# A nanobody against a Ryr domain-containing protein

A tryptophan on a helix, with glutamates close by, marks the site this nanobody faces on its target, a ryanodine receptor Ryr domain-containing protein. All structures here are predicted, and the binding outcomes are computed from them rather than measured.

Target: MENEIELIARVVHQANRVLQLHAGEENLSPKWDEAPEWQTESCIEGVQHALAGVTPITLHELWSDKKRADGWVYGEVKDEVKKTHPCLVPYLRLPESQKIKDLMFLEIVRAFRDHKNASKECWACSELDPKIAEDVANCFVCGRGLS

Starting nanobody: QVQLQESGGGLVQAGGSLRLSCAASGNIYSPLNMGWYRQAPGKERELVASIYTRGKTNYADSVKGRFTISRDNAKNTVYLQMNSLKPEDTAVYYCAALYIYGWNPRDTDDGEFDYWGQGTQVTVSS

The predicted pose of the binder on its target:
């Protein structure tokens, strides 16, 4: 259970880096194995929240409320001295490049949850030819180890 | 805002023990990563120990085996048990806290501890 949650968190963290690269973001998150513990622990907590049904809209509003309580306001550029942040807007007003990160996150979490529910009867594991699977460490459908 | 209240500091002889406590209060709406830092005169502040809500701990090499961090999540309180104290442990000890927000890919630079206590003096004499 905990190892699976950490696996999901690693996947969403690394996938977010792809979105950051695509968007040309100036500050790319470190790779999972190089990321500081606050970041990896936040991601793990986020997966737990999503499995419990908490939505990205709710998480964004909680983050926004905390920032506003600390004196942050909207500004076009993130500025720690002036305490401005471009994402201090209602969720629906977030740029599409930011909302896609949450959609990706939710779809990945849901895929693992739905796959786990179906993994009792994974069709791919029973159909894989051992000779074809010699190059594959894990099932590409359910993630189960093949060796 | 989160307020941090340290207690348990004082004067102790080398080889002795002290237990520091830090209670977090205020409008706490997300789990906190909590820890202890210390600053000796003329030195930079350094991490002593930290603990996450899930119980994962980190220690400075200089205190491993002598200090133990623990927490009571129901009270939002973190403890630092300091055993086998040495004069080099003399410092002001600060409690620190950082929210763990869960999934928020828009604030990747927010890894610094946001909240700090006023500090409590620990003095170890021979």
């Amino acid at each position: 259970m905990e190892n699976e949650i950490e696996l999901i968190a690693r996947v969403v963290h690394q996938a977010n880096r792809v979105l950051q690269l695509h968007a040309g973001e100036e500050n790319l998150s470190p790779k999972w194995d190089e990321a500081p513990e606050w970041q990896t622990e936040s991601c793990i907590e986020g997966v737990q929240h999503a499995l419990a049904g908490v939505t990205p809209i709710t998480l964004h509003e909680l983050w926004s409320d905390k920032k506003r309580a600390d004196g942050w306001v909207y500004g076009e550029v993130k500025d720690e001295v002036k305490k401005t942040h471009p994402c201090l807007v209602p969720y629906l007003r977030l740029p599409e490049s930011q909302k896609i990160k949450d959609l990706m996150f939710l779809e990945i979490v849901r895929a693992f949850r739905d796959h786990k529910n179906a993994s009792k009867e994974c069709w791919a594991c029973s159909e894989l030819d051992p000779k074809i699977a010699e190059d594959v460490a894990n099932c590409f459908v359910c993630g189960r180890g093949l060796s | 805002q989160v307020q941090l209240q340290e207690s348990g500091g004082g004067l102790v002889q080398a080889g002795g023990s002290l237990r520091l406590s830090c209670a977090a209060s205020g409008n706490i709406y997300s789990p906190l990563n909590m820890g202890w830092y210390r600053q000796a005169p003329g030195k930079e502040r350094e991490l002593v120990a930290s603990i996450y809500t899930r119980g994962k701990t980190n220690y400075a090499d200089s205190v491993k085996g002598r200090f133990t961090i623990s927490r009571d999540n129901a009270k939002n309180t973190v403890y630092l048990q300091m055993n086998s104290l040495k004069p080099e442990d003399t410092a002001v000890y600060y409690c620190a806290a950082l929210y763990i927000y869960g999934w928020n890919p828009r604030d990747t630079d927010d890894g610094e501890f946001d909240y700090w206590g006023q500090g409590t003096q620990v003095t170890v004499s021979s």

Numbering is sequential along each chain and follows no antibody scheme. The tryptophan is target Trp38, initially touched by binder Tyr52 and Leu98. The binder's CDR2 meets target Glu37 and Glu41, while its long CDR3 reaches target Trp63 and several lysines. Each step makes substitutions in the best design so far, and they carry forward only where stated.

## Step 1. Positions 109 and 115

Changing aspartate 109 to glutamate and tyrosine 115 to glutamate gives, by the model's reckoning, a stronger binder, and both carry forward. In CDR3, the longer Glu109 keeps the salt bridge to target Lys78 and adds a hydrogen bond to target Asn27, although it nears the target's acidic Glu80. Position 115 gives up its hydrogen bond to target Asp70. Neither substitution can be credited alone.

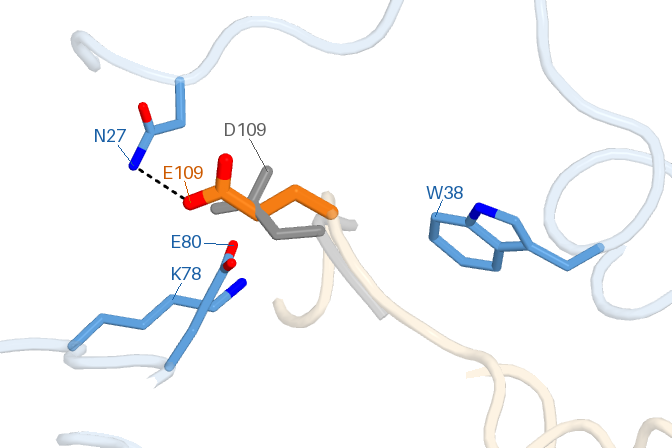
Aspartate 109 to glutamate beside target Asn27, Lys78 and Glu80, with the old side chain gray, the new orange and target residues blue. These views use one predicted model apiece and draw its polar contacts as dashes; the text counts only contacts that most of the models share.

## Step 2. Positions 106 and 109

With arginine 106 to tyrosine and glutamate 109 to aspartate, predicted binding is diminished. Binder Arg106 lies against target Cys87, Leu94 and Gln98 and pairs with target Asp102, whereas the neutral tyrosine finds no lasting partner. Position 109 loses target Asn27 and Lys78, and the nanobody shifts.

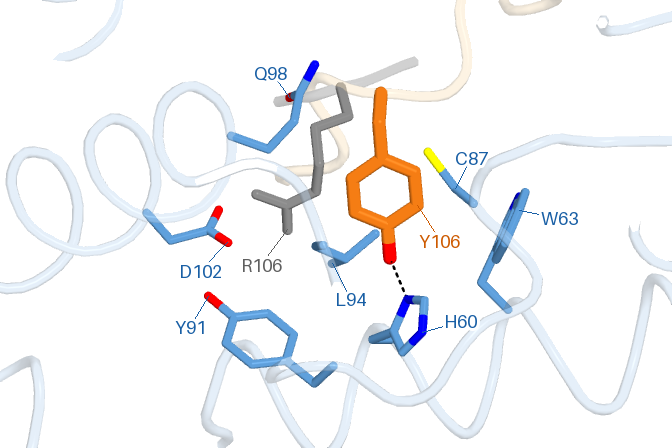
Arginine 106 to tyrosine among target Cys87, Leu94, Gln98 and Asp102.

## Step 3. Positions 52 and 109

As a result of tyrosine 52 to proline and glutamate 109 to tyrosine, predicted affinity decreases sharply. The variant has no reliable placement, so any cause is inferred: proline may distort CDR2 beside target Glu37, and tyrosine lacks the charge that pairs with target Lys78.

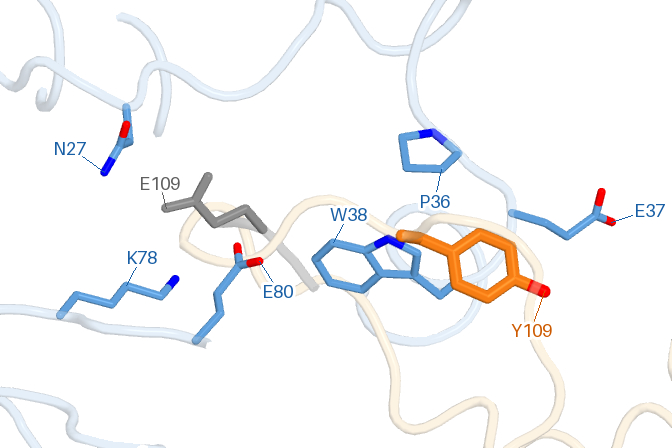
Glutamate 109 to tyrosine, laid onto the earlier pose, near target Trp38 and Lys78.

## Step 4. Positions 52 and 104

Tyrosine 52 to glutamate with asparagine 104 to tryptophan is predicted to make a far worse binder. Its pose is uncertain. The new acid may repel target Glu37, and tryptophan may be too large where binder Asn104 hydrogen-bonds to target His60 and touches target Trp63.

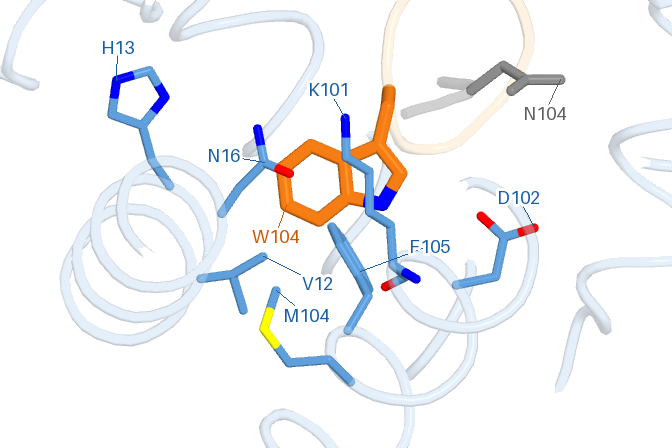
Asparagine 104 to tryptophan near target Asn16, Lys101 and Phe105.

## Step 5. Positions 32 and 113

The leucine 32 to tyrosine, phenylalanine 113 to tyrosine variant is modelled as a much weaker binder. No dependable complex emerges. A ring may crowd the spot where Leu32 of CDR1 meets target Trp38 and Glu41, and the added hydroxyl at 113 may disturb packing against target Asp70.

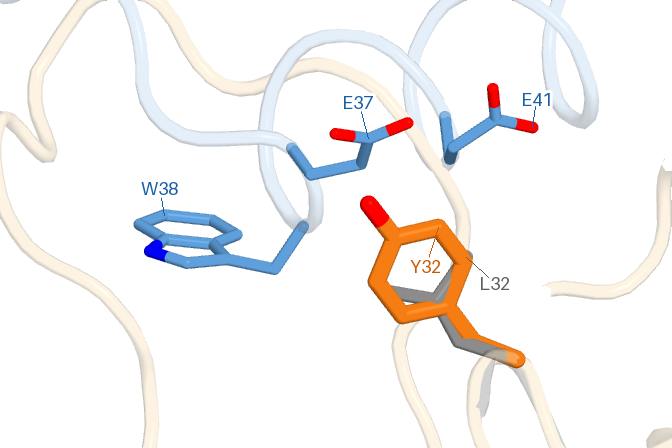
Leucine 32 to tyrosine, overlaid on the earlier pose, beside target Glu37, Trp38 and Glu41.

## Step 6. Positions 100 and 109

With isoleucine 100 to leucine and glutamate 109 to phenylalanine, computed binding is greatly diminished. The model cannot place this variant with confidence. Leucine moves the branch point of a side chain resting on target Trp38 and Ser42, while phenylalanine cannot make glutamate's polar bonds to target Asn27 and Lys78.

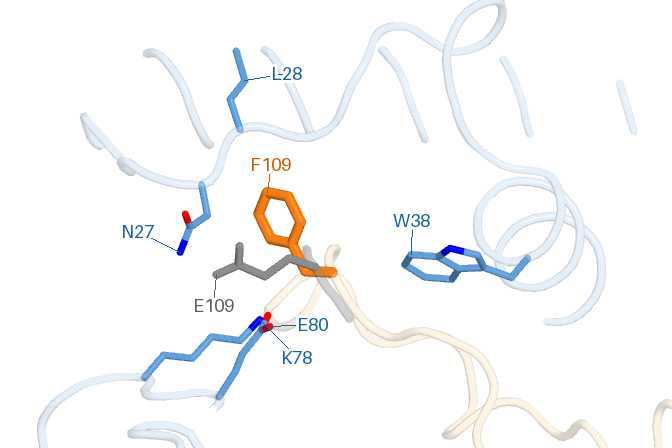
Glutamate 109 to phenylalanine near target Asn27, Trp38 and Lys78.

## Step 7. Positions 105 and 111

After proline 105 to leucine and glycine 111 to valine, expected affinity falls steeply. Beforehand, binder Pro105 rests on target Lys101 and binder Gly111 grazes target Trp38; afterwards the pose is unresolved. Both substitutions alter backbone freedom, so CDR3 may change shape.

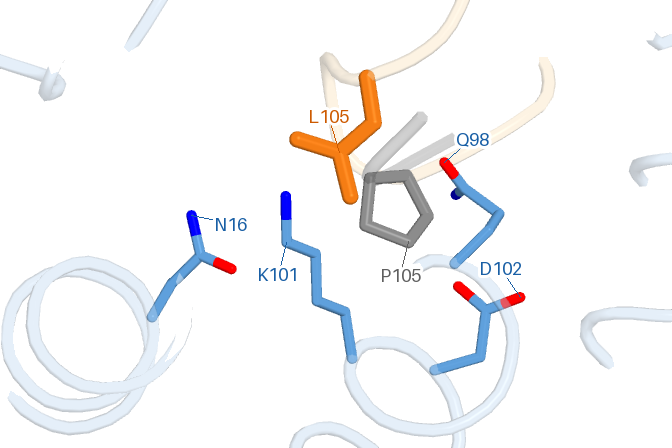
Proline 105 to leucine near target Asn16 and Lys101.

## Step 8. Positions 54 and 109

Arginine 54 to histidine plus glutamate 109 to glutamine yields a far worse predicted binder. No trustworthy pose remains. Both replacements are largely neutral, which plausibly costs the salt bridges from binder Arg54 to target Glu6 and Glu41 and from binder Glu109 to target Lys78.

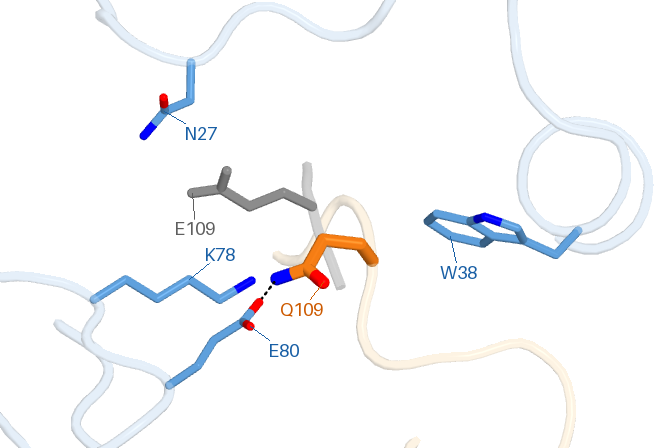
Glutamate 109 to glutamine beside target Asn27, Lys78 and Glu80.

## Step 9. Positions 29 and 112

Changing tyrosine 29 to isoleucine and glutamate 112 to tyrosine gives, in the model, a much weaker binder. The original residues touch target Lys66 and Trp38, respectively. The variant's placement is too uncertain for contacts to explain the loss.

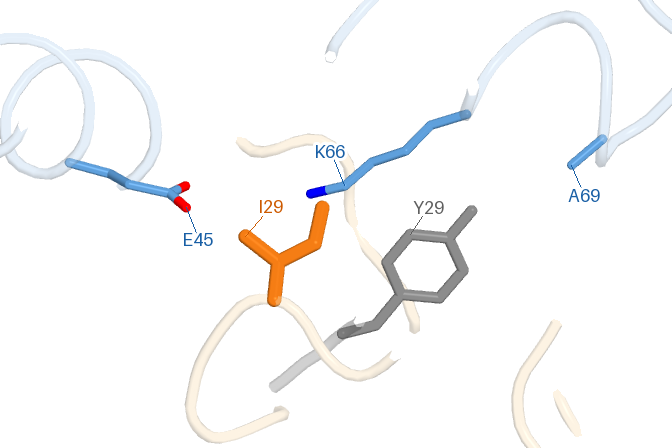
Tyrosine 29 to isoleucine, laid onto the earlier pose, near target Glu45, Lys66 and Ala69.

## Step 10. Positions 54 and 100

With arginine 54 to asparagine and isoleucine 100 to valine, predicted binding is severely diminished. The complex is poorly defined. Asparagine offers no positive charge to target Glu6 and Glu41, and the smaller valine may fit less closely against target Trp38 and Ser42.

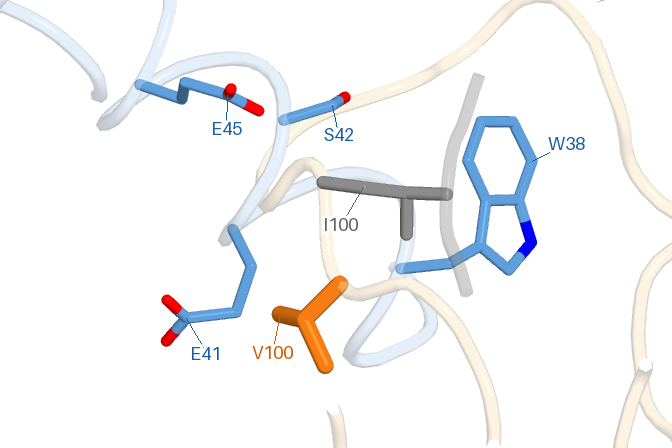
Isoleucine 100 to valine, overlaid on the earlier pose, beside target Trp38 and Ser42.

## Step 11. Positions 52 and 107

As a result of tyrosine 52 to alanine and aspartate 107 to leucine, modelled affinity decreases. Binder Ala52 still touches target Glu37. Binder Leu107 stays against target Trp63 but loses the hydrogen bond to it and the salt bridges to target Lys67 and Lys78, suggesting that packing alone serves this basic patch poorly.

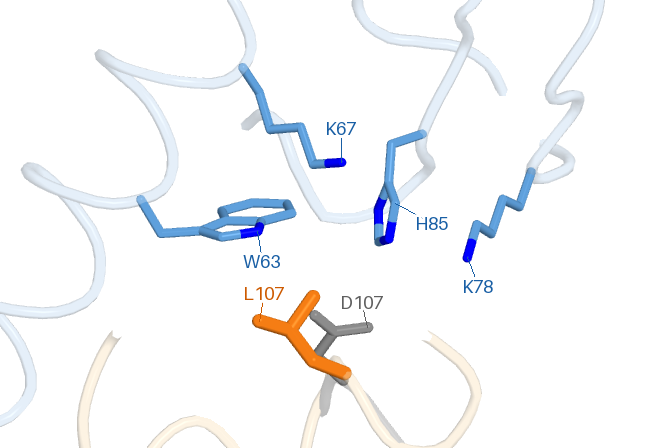
Aspartate 107 to leucine among target Trp63, Lys67 and Lys78.

## Step 12. Positions 109 and 111

Glutamate 109 to aspartate with glycine 111 to alanine is predicted to make a far better binder, and both carry forward. Binder Ala111 settles against target Trp38, which glycine only brushes. Binder Asp109 loses target Asn27 but keeps the bridge to target Lys78, and binder Tyr52 regains contact with target Trp38. The added methyl may fill a small gap or steady the loop, though its effect is not isolated.

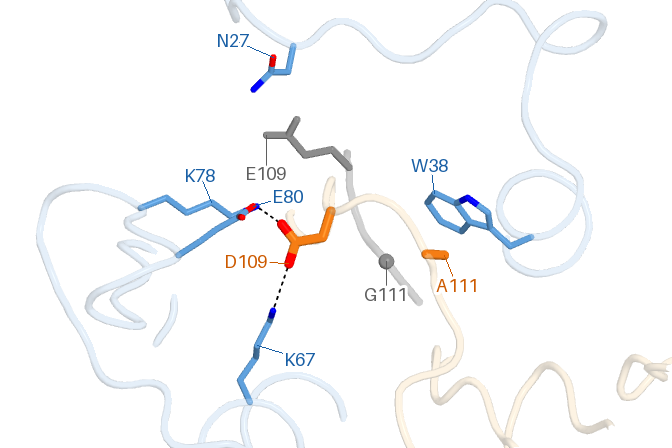
Glutamate 109 to aspartate and glycine 111 to alanine near target Trp38 and Lys78.

## Step 13. Positions 104 and 106

The asparagine 104 to serine, arginine 106 to tyrosine variant is, by the model's reckoning, much weaker than the best design so far. Binder Ser104 lets go of target Trp63. This time binder Tyr106 nestles against target Cys87, Leu94 and Gln98 and hydrogen-bonds to target His60. As in step 2, however, the salt bridge to target Asp102 is gone, which suggests that the charge matters.

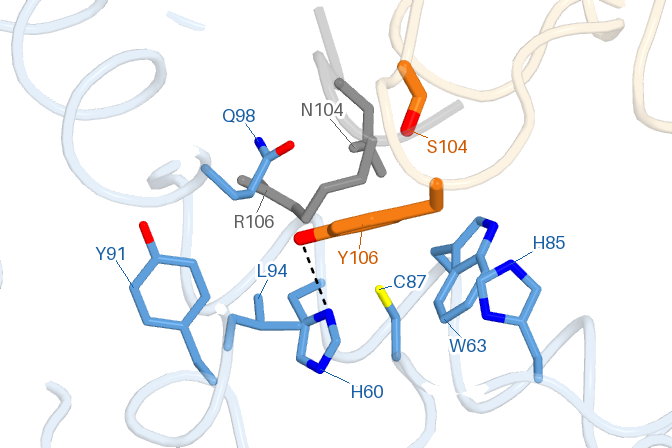
Asparagine 104 to serine and arginine 106 to tyrosine near target His60, Trp63 and Gln98.

## Step 14. Positions 28 and 32

With isoleucine 28 to glycine and leucine 32 to glycine, computed binding is greatly diminished. Position 28 has no stable target contact either way, but removing the leucine side chain ends its packing against target Trp38, Glu41 and Ser42. Two new glycines may also loosen CDR1.

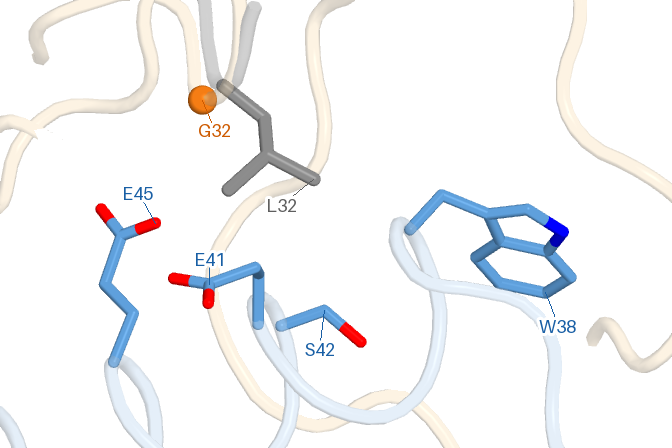
Leucine 32 to glycine beside target Trp38, Glu41 and Ser42.

## Step 15. Positions 100 and 104

After isoleucine 100 to lysine and asparagine 104 to arginine, expected affinity drops sharply. Binder Lys100 touches target Ser42 instead of Trp38. Binder Arg104 leaves target Trp63 to bond with target Gln98 and Asp102, close to the positive charge of target Lys101. The new polar bonds apparently do not repay the packing lost at both tryptophans.

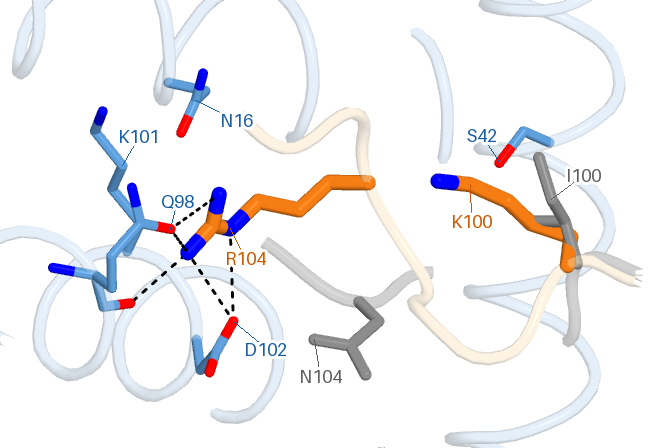
Isoleucine 100 to lysine and asparagine 104 to arginine near target Ser42 and Asp102, with the old binder laid onto the new pose.

## Step 16. Positions 29 and 101

Tyrosine 29 to tryptophan plus tyrosine 101 to phenylalanine yields a better predicted binder, and both carry forward. Each tyrosine touches only target Leu62. Binder Trp29 adds target His49 and Leu59, while binder Phe101 adds target Trp63 and Lys66. A broader ring and a less polar one seem together to suit this leucine-bearing helical face.

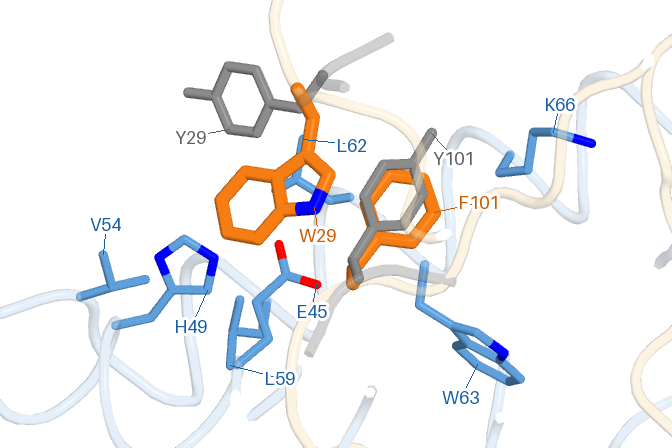
Tyrosine 29 to tryptophan and tyrosine 101 to phenylalanine near target His49, Leu59, Leu62 and Trp63.

## Step 17. Positions 52 and 54

Changing tyrosine 52 to phenylalanine and arginine 54 to leucine gives a much weaker modelled binder. Position 52 loses both its packing against target Trp38 and its hydrogen bond to that residue's backbone. Binder Leu54 reaches target Ile5 and Ile44 but cannot form salt bridges with target Glu6 and Glu41, and the nanobody moves.

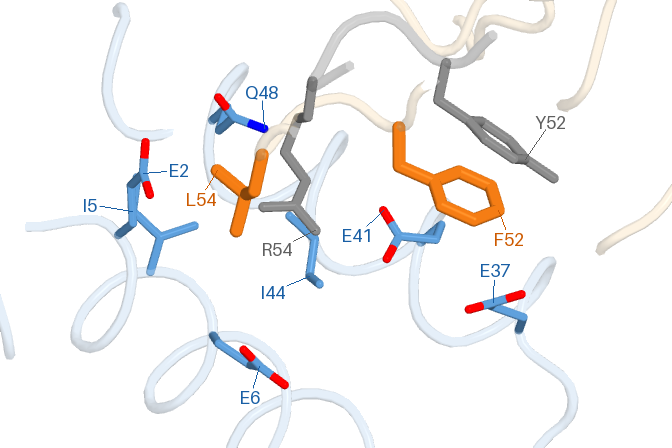
Tyrosine 52 to phenylalanine and arginine 54 to leucine near target Glu6, Glu37, Glu41 and Ile44.

## Step 18. Positions 33 and 110

With asparagine 33 to alanine and aspartate 110 to isoleucine, predicted binding is roughly preserved, and neither is kept. Position 33 makes no lasting target contact. Isoleucine removes a like charge near target Glu80 but only skims target Trp38, so both positions appear peripheral.

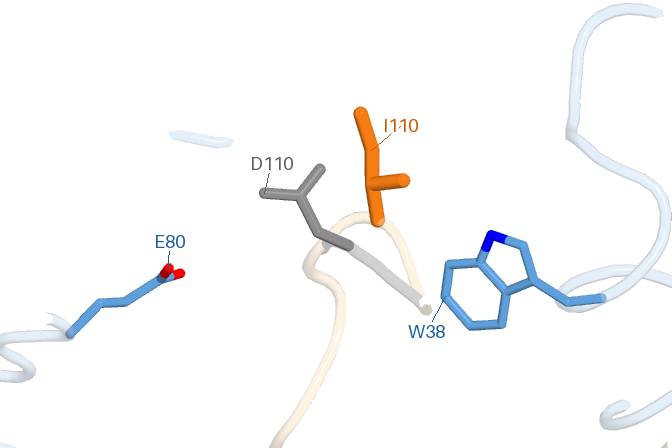
Aspartate 110 to isoleucine near target Trp38 and Glu80.

## The resulting design

The best design overall comes from step 16 and is predicted to bind far better than the start. It carries tyrosine 29 to tryptophan, tyrosine 101 to phenylalanine, glycine 111 to alanine and tyrosine 115 to glutamate, with position 109 back at aspartate.

Final nanobody: QVQLQESGGGLVQAGGSLRLSCAASGNIWSPLNMGWYRQAPGKERELVASIYTRGKTNYADSVKGRFTISRDNAKNTVYLQMNSLKPEDTAVYYCAALYIFGWNPRDTDDAEFDEWGQGTQVTVSS

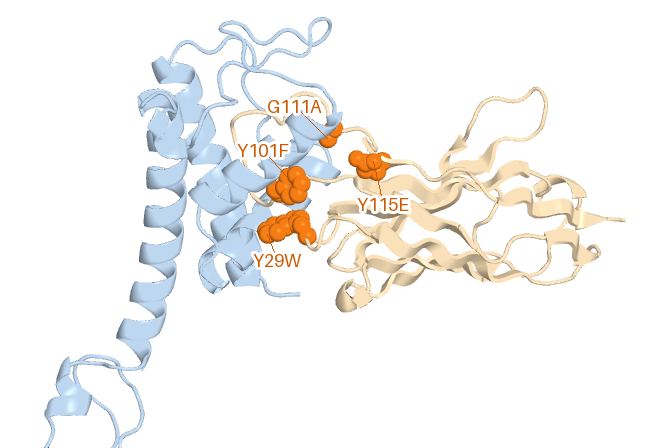
The final complex, with the target pale blue, the binder pale orange and side chains that differ from the start as orange spheres.

## What this target wants

The predictions favor close packing around target Trp38 from binder Leu32, Tyr52, Ile100 and a small Ala111, and hydrophobic rings at binder positions 29 and 101 over target Leu62. Binder Asn104 rests on target Trp63, and binder Trp103, never varied, sits against target Val12, Cys43 and Phe105.

They also favor matched charges: binder Arg54 for target Glu6 and Glu41, binder Arg106 for target Asp102, and binder acids at 107 and 109 for the target's Lys67 and Lys78 patch. Binder Asp114 and Glu115 pair with target Lys66.

Because substitutions come in pairs, single-position lessons remain inferences. With that limit, the predictions argue against neutralizing binder positions 54, 106, 107 or 109, replacing Tyr52, Ile100 or Asn104, enlarging or stripping Leu32, and putting bulkier residues at 105 and 111 together.